User: The target is a PAAR repeat-containing protein from Mangrovibacter.

Target sequence: MIRQRVIRLGDKLSRGGSVTQASGALFGGIPVVLAGDQALCAIHGPTVVTEGYPGWIMNGRLVAVEQCHTQCGCSLISSLADAGVC

Starting antibody Fv, numbered sequentially along each chain: VH: QVQLVQSGAEVKKPGASVKVSCKASGYTFTSYIISWVRQAPGQGIEWMGWIIPRYDMTNYAQKVQGRVTMTTDRSTSTAYMDLRSLRSDDTAVYYCARGPFDEESFFFDGGSGDVWGQGTTVTVSS VL: DVVMTQSPLSLPVTLGQPASISCRSSQSLLYKDDGTYLNWFQQRPGQSPRRLIYKVSNRDSGVPDRFSGSGSGTDFTLKISRVEAEDVGFYYCMQNLGQPFTFGGGTKVEIK

In silico complex, binder last:
């Protein structure tokens, strides 16, 4: 089964920076990011999450997952890959 | 053995509510999601939503949003689906099914696990 | 919504002969480099649905190897290489790429 790691508040952008708004429900204690939520890119400044996984909708908006993009063209990196390993 | 056992058939009038239970056994309840689907007579299968028991996180199909509540009781390993303001077109067999869950990703894949409940017939007639 | 269209709606078959069921989606079910989100279900008379195939061609545990799935993009096929009496029932394709998750209208397989 292929994994779809969700993006949560504070998760990183591929070129630096982080997602600064998360409008979704809590997942592992941290709210999930939806398409339309705000981010701050270290290179491009303020931007927004423009994509999401069409298989998971919250409040009428798609849940953002790893490799979804922001308007500035950066991709999102999930912190969940670090979660349960040792 | 892994089982999902659902509550018995219900006959309801329009405007009433129904609460269907789905008791799980033979596996770690919080390691899987529970999805709910229904099948109206002479029609295909319709997805209604899911619940993640570990977090009580729900996701409902837009068609039933506002009328449905999905809950769990982790102490009894039981999932519940409560459908309110019933209409005649809610007449269907309702199924629960489990699917894989982990903290890295999630989605419902139509009963990705090998276990479905036996179904609960809900009849809504005036 | 993604529309799933099955053909035929009714499929009378002779025991021991092959059977083939077609499913077409109204849009591609491929998600990035992650795979194609098309599944097949069997519903025997009086029973709950049972998943046979996930992600186009992967058989679930306990599913006989006479069942195989194929296809890509928007066109998919379920094949039964030699129909047995226990294969009678309804067969459904289902997409779980995007909400709402949707099923085809079903194909009734029966012995003629």
């Amino acid at each position: 089964m292929i994994r779809q790691r969700v993006i949560r508040l504070g998760d990183k952008l591929s070129r630096g920076g982080s997602v600064t708004q998360a409008s979704g429900a809590l997942f592992g204690g941290i709210p999930v990011v939806l398409a339309g939520d705000q981010a701050l890119c270290a290179i491009h400044g303020p931007t927004v999450v423009t994509e999401g996984y069409p298989g998971w909708i919250m409040n009428g908006r798609l849940v953002a997952v790893e490799q979804c993009h922001t308007q500035c063209g950066c991709s999102l990196i999930s912190s969940l890959a670090d979660a349960g390993v040792c | 053995q892994v089982q999902l056992v659902q509550s018995g058939a219900e006959v309801k009038k329009p405007g009433a509510s129904v609460k269907v239970s789905c008791k799980a056994s033979g596996y770690t309840f919080t390691s899987y999601i529970i999805s709910w689907v229904r099948q109206a007579p002479g029609q295909g299968i319709e997805w209604m939503g899911w619940i993640i028991p570990r977090y009580d996180m729900t996701n409902y199909a837009q068609k039933v949003q506002g009328r449905v509540t999905m809950t769990t009781d982790r102490s009894t390993s039981t999932a519940y689906m409560d459908l309110r303001s019933l209409r005649s077109d809610d007449t269907a067999v309702y199924y629960c099914a489990r699917g894989p869950f982990d903290e890295e990703s999630f989605f419902f894949d139509g009963g990705s696990g090998d276990v479905w409940g036996q179904g609960t017939t809900v009849t809504v007639s005036s | 919504d993604v529309v799933m269209t099955q053909s035929p709606l009714s499929l009378p078959v002779t025991l021991g002969q092959p059977a083939s069921i077609s499913c077409r989606s109204s849009q591609s079910l491929l998600y990035k480099d992650d795979g194609t989100y098309l599944n097949w279900f069997q519903q025997r008379p009086g029973q709950s649905p049972r998943r046979l195939i996930y992600k186009v061609s992967n058989r679930d545990s306990g599913v006989p190897d006479r069942f195989s799935g194929s296809g890509s993009g928007t066109d998919f096929t379920l094949k039964i290489s030699r129909v047995e009496a226990e294969d009678v029932g309804f067969y459904y394709c289902m997409q779980n790429l995007g909400q709402p998750f949707t099923f085809g209208g079903g194909t009734k397989v029966e012995i003629k």

Model: All structures and binding outcomes here are computed, not measured.

User: Does combining heavy p.Glu103Tyr and p.Glu104Trp with light p.Asp34Trp and p.Gly98Asp impair predicted binding?

Model: Yes, predicted binding is impaired. Light Asp34 in the parent sequence hydrogen-bonds to target Gln4 and rests against Ile2, while the other changed residues only graze the target. The variant has no reliable placement. Added bulk may crowd the interface, but no change can be singled out.

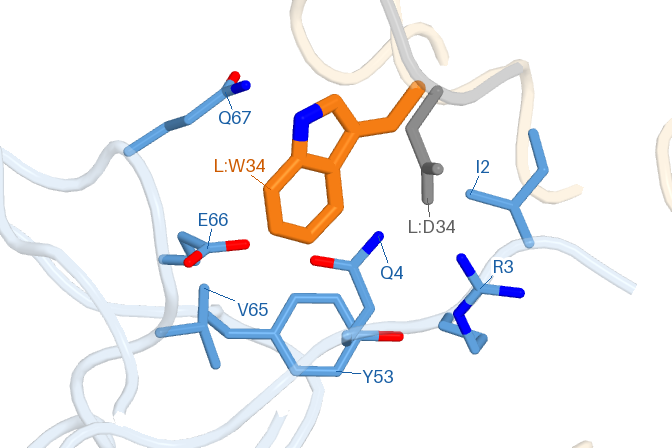
Light p.Asp34Trp overlaid on the parent pose near target Ile2 and Gln4, with the old side chain gray, the new orange and the target blue. Dashes in these pictures mark polar contacts in a single prediction; a bond that most other predictions lack is treated as absent in the text.

User: Does heavy p.Glu103Leu improve predicted recognition?

Model: No, predicted recognition is essentially unaffected, so the parent sequence stays. The glutamate in CDR-H3 only brushes target Phe27, and leucine finds no lasting contact. Heavy Met57 loses target Ala25, apparently at little cost.

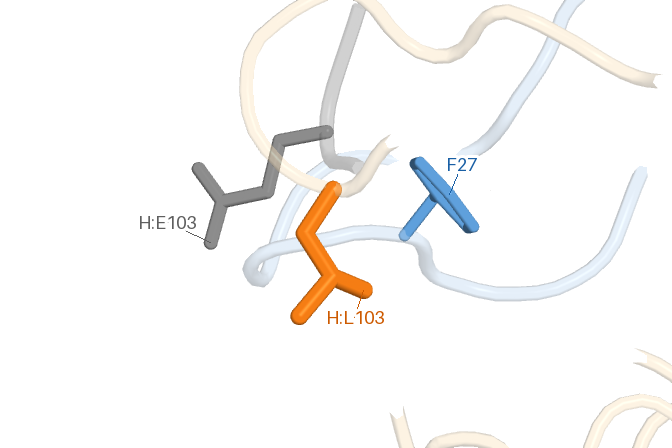
Heavy p.Glu103Leu with target Phe27.

User: Is heavy p.Tyr55His and p.Ser105Arg with light p.Phe101Leu a predicted downgrade?

Model: Yes, a large predicted downgrade, with no dependable pose. Heavy Tyr55 normally lies against target Phe27, and light Phe101 against Gly55. Heavy Ser105 sits beside target Arg3 and Arg5, where another positive charge could be repelled, though the effects cannot be separated.

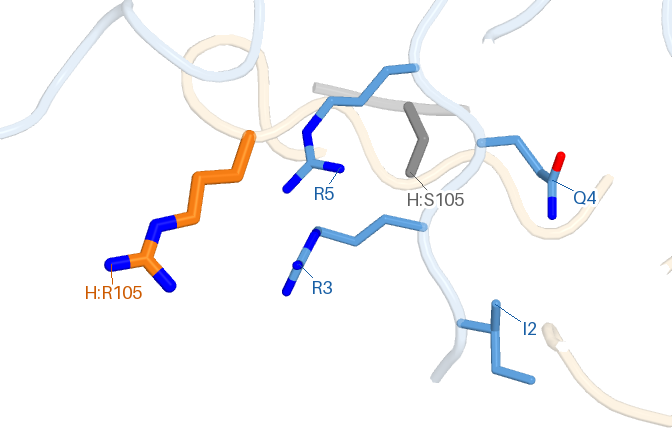
Heavy p.Ser105Arg overlaid on the parent pose near target Arg3 and Arg5.

User: What is the net effect of heavy p.Asn59Arg and p.Asp109Phe with light p.Asp34Glu and p.Gly35Leu?

Model: A large net loss in predicted binding, with the pose unresolved. In the parent sequence, heavy Asn59 touches target Trp56 and hydrogen-bonds to the Ile57 backbone, and light Asp34 bonds to target Gln4. Longer side chains might misplace these bonds. The other changes add bulk near target Met1 and Ile2.

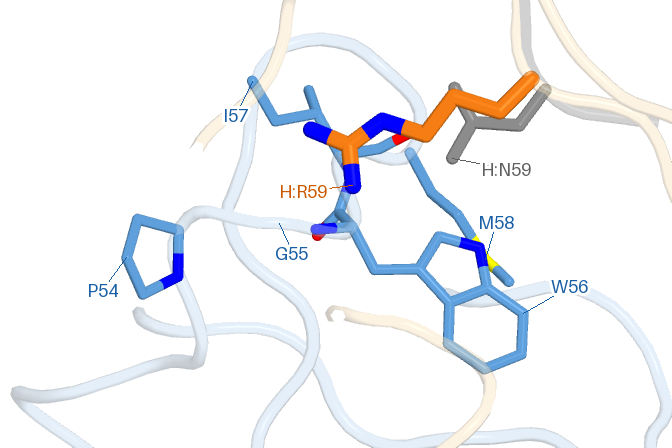
Heavy p.Asn59Arg overlaid on the parent pose near target Trp56 and Ile57.

User: Does heavy p.Met57Trp with light p.Tyr31His, p.Asp33Met and p.Gln99Glu weaken modelled binding?

Model: Yes, modelled binding is severely impaired, and the placement is uncertain. Flexible heavy Met57 fits against target Ala25, Phe27, Trp56 and Met58, where rigid tryptophan may not. Light Tyr31 covers target Gln4, Tyr53 and Pro54. Light Gln99 bonds to the target Gly55 backbone, and glutamate lacks its side-chain donor. Any of these could matter.

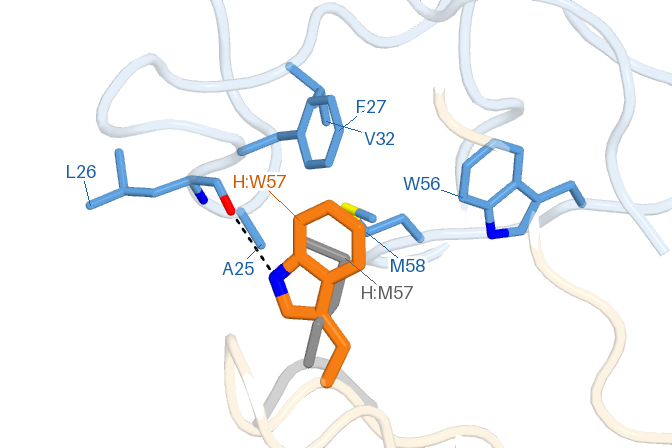
Heavy p.Met57Trp with target Ala25, Phe27, Trp56 and Met58.

User: Is recognition expected to improve with heavy p.Phe106His and light p.Tyr31Leu, p.Asn96Thr and p.Leu97Ile?

Model: No, predicted recognition worsens sharply, leaving no trustworthy pose. Heavy Phe106 ordinarily meets target Trp56, and histidine is smaller and more polar. Light Leu97 touches target Pro54 and bonds backbone to backbone with Gly55, which a β-branched isoleucine might disturb. Light position 31 also loses its ring.

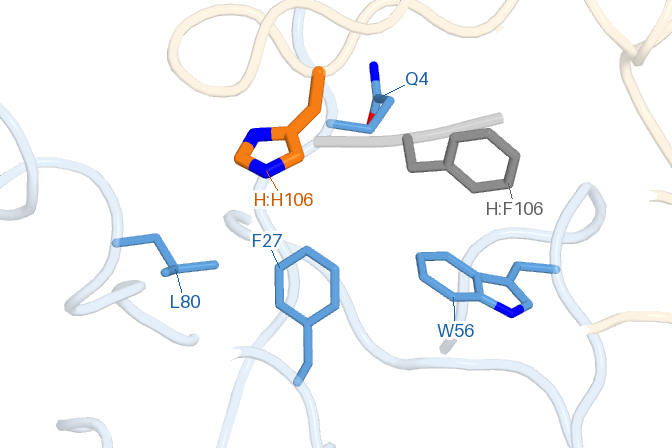
Heavy p.Phe106His overlaid on the parent pose near target Phe27 and Trp56.

User: Should light p.Tyr31Leu alone be considered a downgrade?

Model: Yes, a large predicted downgrade, again without a settled pose. This CDR-L1 tyrosine lies across target Gln4, Tyr53 and Pro54. Aromatic faces suit proline and other rings, so leucine probably offers too little flat surface. This change could by itself account for the previous step's loss.

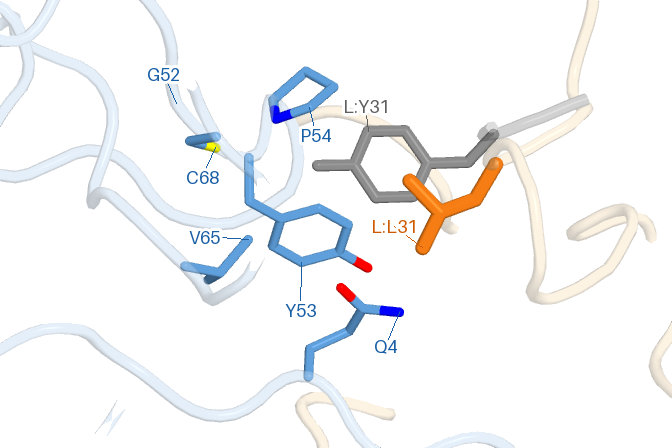
Light p.Tyr31Leu overlaid on the parent pose near target Gln4, Tyr53 and Pro54.

User: What is the net effect of heavy p.Ser31Asp with light p.Asp34Gly, p.Gly98His and p.Gln99Ile?

Model: Essentially no net effect is predicted, so the parent sequence stays. Light Gly34 gives up target Ile2 and Gln4, and light Ile99 drops a hydrogen bond to target Gly55. Meanwhile, light His98 settles against target Pro54, and light Lys32 gains a bond to the target Gln67 backbone. Heavy position 31 still has no stable contact. Gains and losses may cancel.

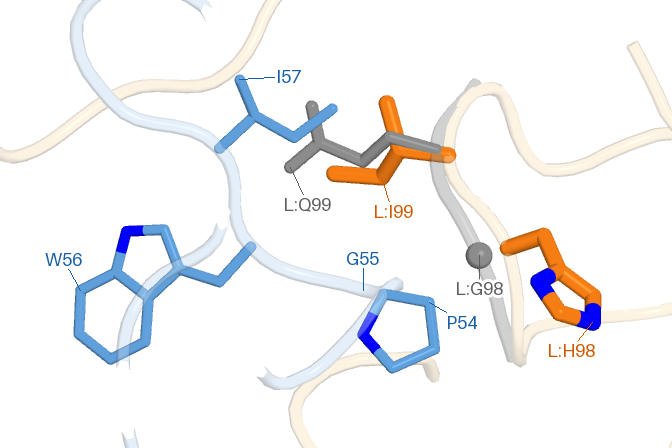
Light p.Gln99Ile and p.Gly98His with target Pro54, Gly55 and Ile57.

User: Does light p.Gln99Ile alone impair predicted binding?

Model: No, it improves predicted binding and gives the new parent sequence. This CDR-L3 position keeps its backbone bond to target Pro54 and its contact with Gly55, but loses the Gly55 hydrogen bond and the Ile57 contact. The pose shifts: heavy Asn59 now leans on target Ile57, heavy Ser105 bonds backbone to backbone with target Val6, and heavy Phe106 reaches target Gly28. Heavy Met57 leaves target Ala25. The benefit may come from this reseating more than from isoleucine's own contacts.

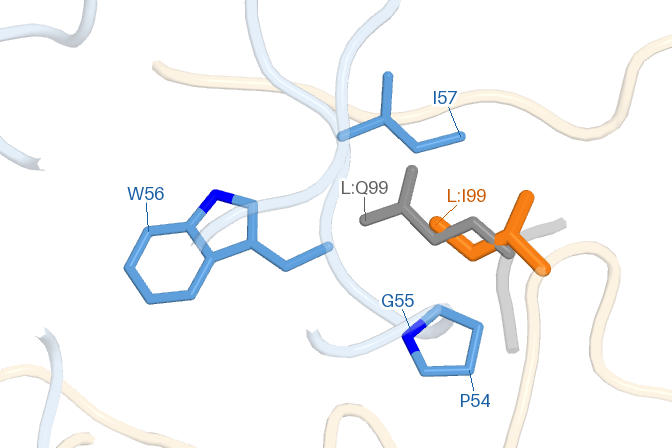
Light p.Gln99Ile with target Pro54, Gly55 and Ile57.

User: Do heavy p.Tyr55Asn, p.Phe108Leu and p.Asp109Glu with light p.Phe101Leu improve predicted recognition?

Model: No, predicted recognition is much worse, and no convincing pose emerges. The step removes rings facing target Phe27 (heavy Tyr55), Trp56 (heavy Phe108) and Gly55 (light Phe101). It also alters heavy Asp109, whose backbone bonds to target Tyr53. Lost aromatic surface is a plausible cause, though no particular ring can be blamed.

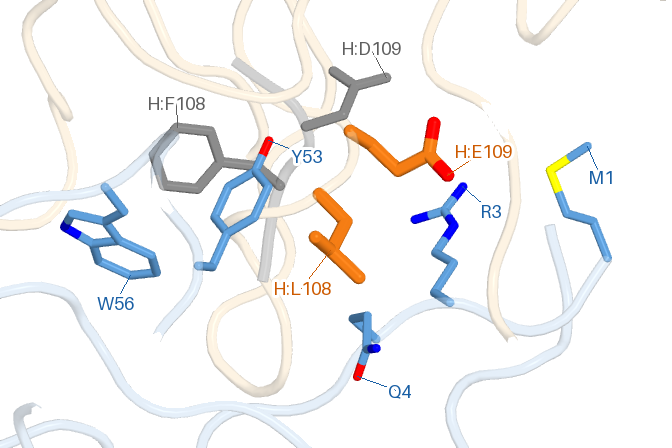
Heavy p.Phe108Leu and p.Asp109Glu overlaid on the parent pose near target Tyr53 and Trp56.

User: Is heavy p.Pro100Tyr and p.Phe108Leu with light p.Gly98Tyr a predicted downgrade?

Model: No, a predicted upgrade, and it becomes the parent sequence. Light Tyr98 rests on target Pro54, which glycine only skimmed. Heavy Leu108 keeps target Trp56 and gains a backbone bond to Tyr53, while heavy Asp109 and light Asn96 lose theirs. Heavy Tyr100 just grazes target Ile2. Heavy Ile52 also gains target Phe27, and light Ile99 regains target Ile57. Credit cannot be divided, but leucine is evidently tolerated at heavy 108 in this setting.

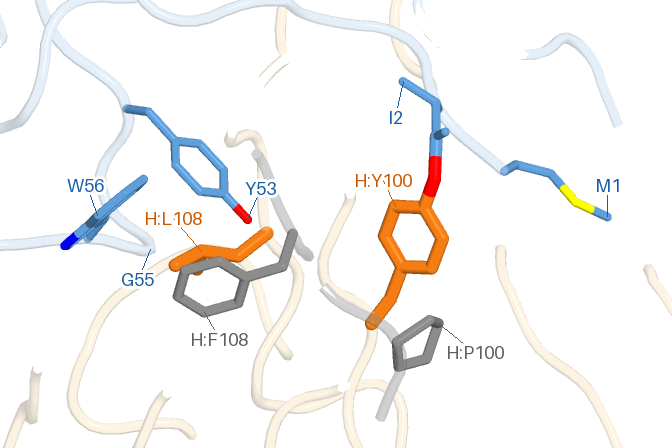
Heavy p.Phe108Leu and p.Pro100Tyr with target Ile2, Tyr53 and Trp56.

User: What is the net effect of heavy p.Asn59His, p.Tyr100His, p.Phe107Leu and p.Leu108Met?

Model: A large net loss in predicted binding, with no clear placement. In the parent sequence, heavy Phe107 nestles against target Gln4, Tyr53 and Val65, a patch leucine may underfill. Heavy Asn59's bond to target Ile57 and heavy Leu108's fit against target Trp56 are also at stake.

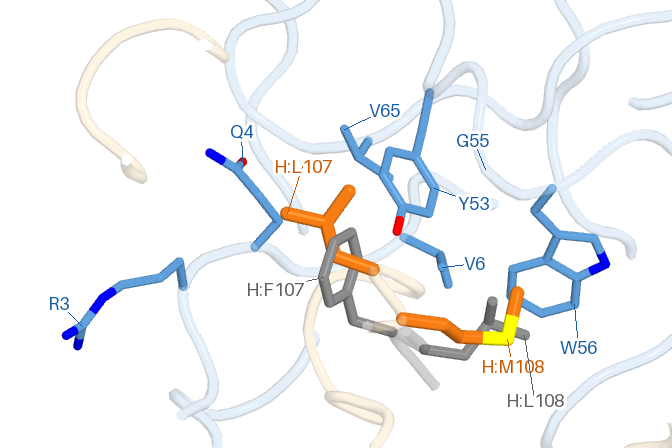
Heavy p.Phe107Leu and p.Leu108Met overlaid on the parent pose near target Tyr53, Trp56 and Val65.

User: Does heavy p.Phe107Gly impair predicted binding?

Model: Yes, predicted binding is greatly impaired. Glycine abandons target Tyr53 and Val65 and only skims Gln4, which light Tyr31 now contacts. The backbone bonds from heavy Ser105 to target Val6 and heavy Leu108 to target Tyr53 also disappear. The ring probably both fills a hydrophobic patch and steadies CDR-H3, whereas glycine leaves a gap and adds flexibility.

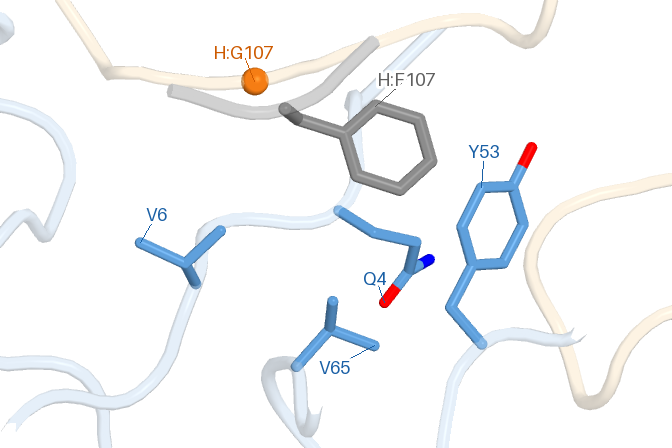
Heavy p.Phe107Gly with target Gln4, Tyr53 and Val65.

User: Do heavy p.Ile33Thr, p.Asp56Gly and p.Glu104Val with light p.Tyr31Trp improve predicted recognition?

Model: Yes, predicted recognition improves, and these changes enter the parent sequence. Light Trp31 gives up tyrosine's hydrogen bond to target Gly52 but covers Gln4, Gly52 and Cys68 as well as Tyr53, Pro54 and Val65. Light Asp33 gains contact and a backbone bond with target Gln67, while light Lys32 loses target Cys68. The changed heavy residues make little or no contact. The broader ring is the likeliest contributor, although it is not tested alone.

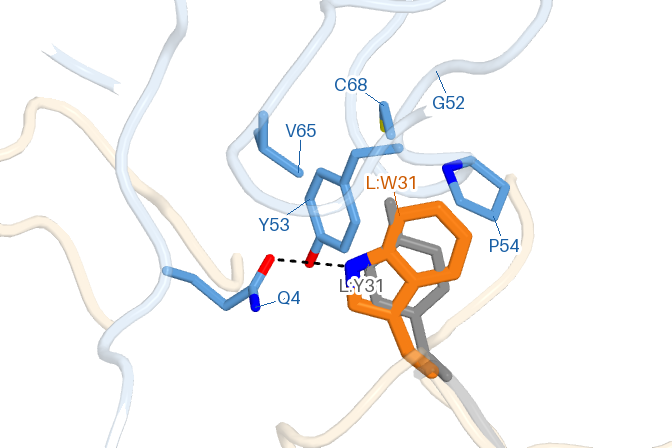
Light p.Tyr31Trp with target Gln4, Gly52, Tyr53, Pro54, Val65 and Cys68.

User: Should heavy p.Tyr55Leu with light p.Asp33Pro, p.Asp34Leu and p.Leu97Gln be considered a downgrade?

Model: Yes, a large predicted downgrade, with the pose in doubt. Proline restricts the backbone and lacks an amide hydrogen, so it could disrupt light Asp33's bond to target Gln67. Polar glutamine may suit target Tyr53 and Pro54 less well than light Leu97 does. The residues facing target Phe27 and Gln4 change too, so the cause remains open.

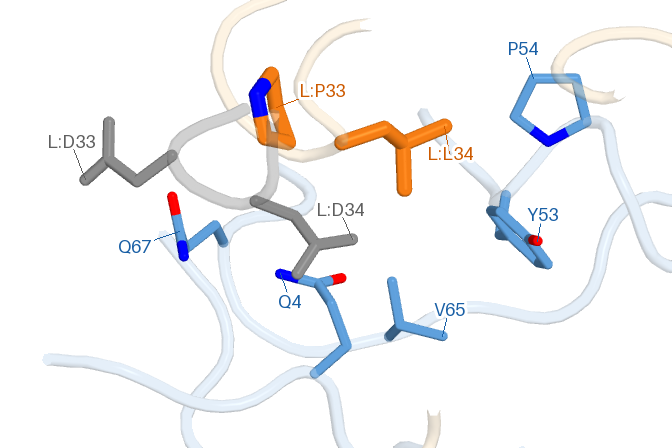
Light p.Asp33Pro and p.Asp34Leu overlaid on the parent pose near target Gln4 and Gln67.

User: What is the net effect of heavy p.Ser105Gly with light p.Trp31Ser, p.Tyr98His and p.Phe101Leu?

Model: A large net loss in predicted binding, without a credible pose. Serine cannot match light Trp31's coverage, which fits the earlier leucine result. The side chains facing target Pro54 and Gly55 also shrink, and glycine may loosen heavy Ser105's hold on target Gln4, Arg5 and Val6.

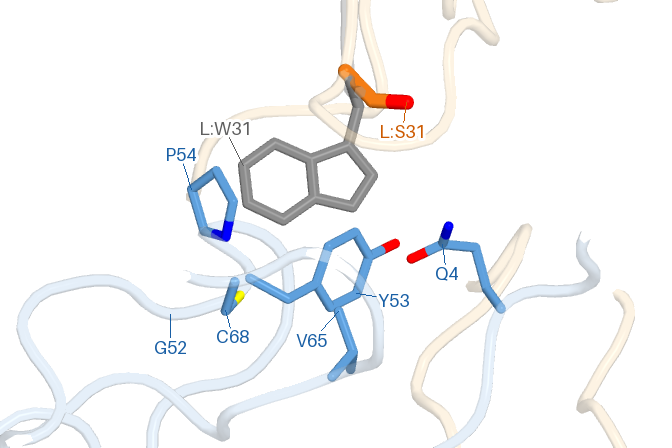
Light p.Trp31Ser overlaid on the parent pose near target Tyr53, Pro54 and Val65.

User: Which design is best overall, and what does this target want?

Model: The best carries heavy p.Ile33Thr, p.Asp56Gly, p.Pro100Tyr, p.Glu104Val and p.Phe108Leu with light p.Tyr31Trp, p.Gly98Tyr and p.Gln99Ile. Its predicted binding is far better than the start's, and its interface is modelled with confidence.

Final sequence: VH: QVQLVQSGAEVKKPGASVKVSCKASGYTFTSYTISWVRQAPGQGIEWMGWIIPRYGMTNYAQKVQGRVTMTTDRSTSTAYMDLRSLRSDDTAVYYCARGYFDEVSFFLDGGSGDVWGQGTTVTVSS VL: DVVMTQSPLSLPVTLGQPASISCRSSQSLLWKDDGTYLNWFQQRPGQSPRRLIYKVSNRDSGVPDRFSGSGSGTDFTLKISRVEAEDVGFYYCMQNLYIPFTFGGGTKVEIK

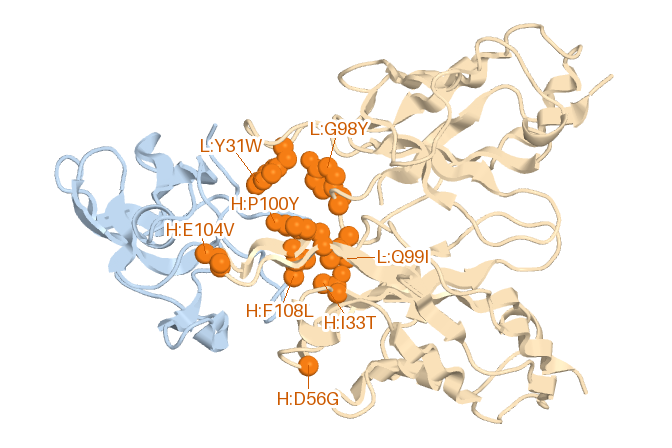
The final complex, with the target pale blue, the binder pale orange and changed side chains as orange spheres.

The predictions favor broad aromatics at light 31 and heavy 107, covering target Gln4, Tyr53 and Val65. Single changes support both positions. They also favor isoleucine over glutamine at light 99, beside the target's Pro54 to Ile57 loop.

With less direct evidence, they favor hydrophobic cover of target Phe27 and Trp56 by heavy Trp50, Ile52, Tyr55, Met57, Phe106 and Leu108, and of target Pro54 and Gly55 by light Leu97, Tyr98 and Phe101. Hydrogen bonds to the target backbone from heavy Asn59 and Ser105 and light Leu97 and Ile99 complete the fit, along with light Lys32's salt bridge to target Glu51.

Leucine at heavy 103 brings no predicted gain. Replacing heavy Tyr55 or light Phe101 accompanies large predicted losses, though only alongside other changes. The clearest thing to avoid is removing the ring at light 31 or heavy 107.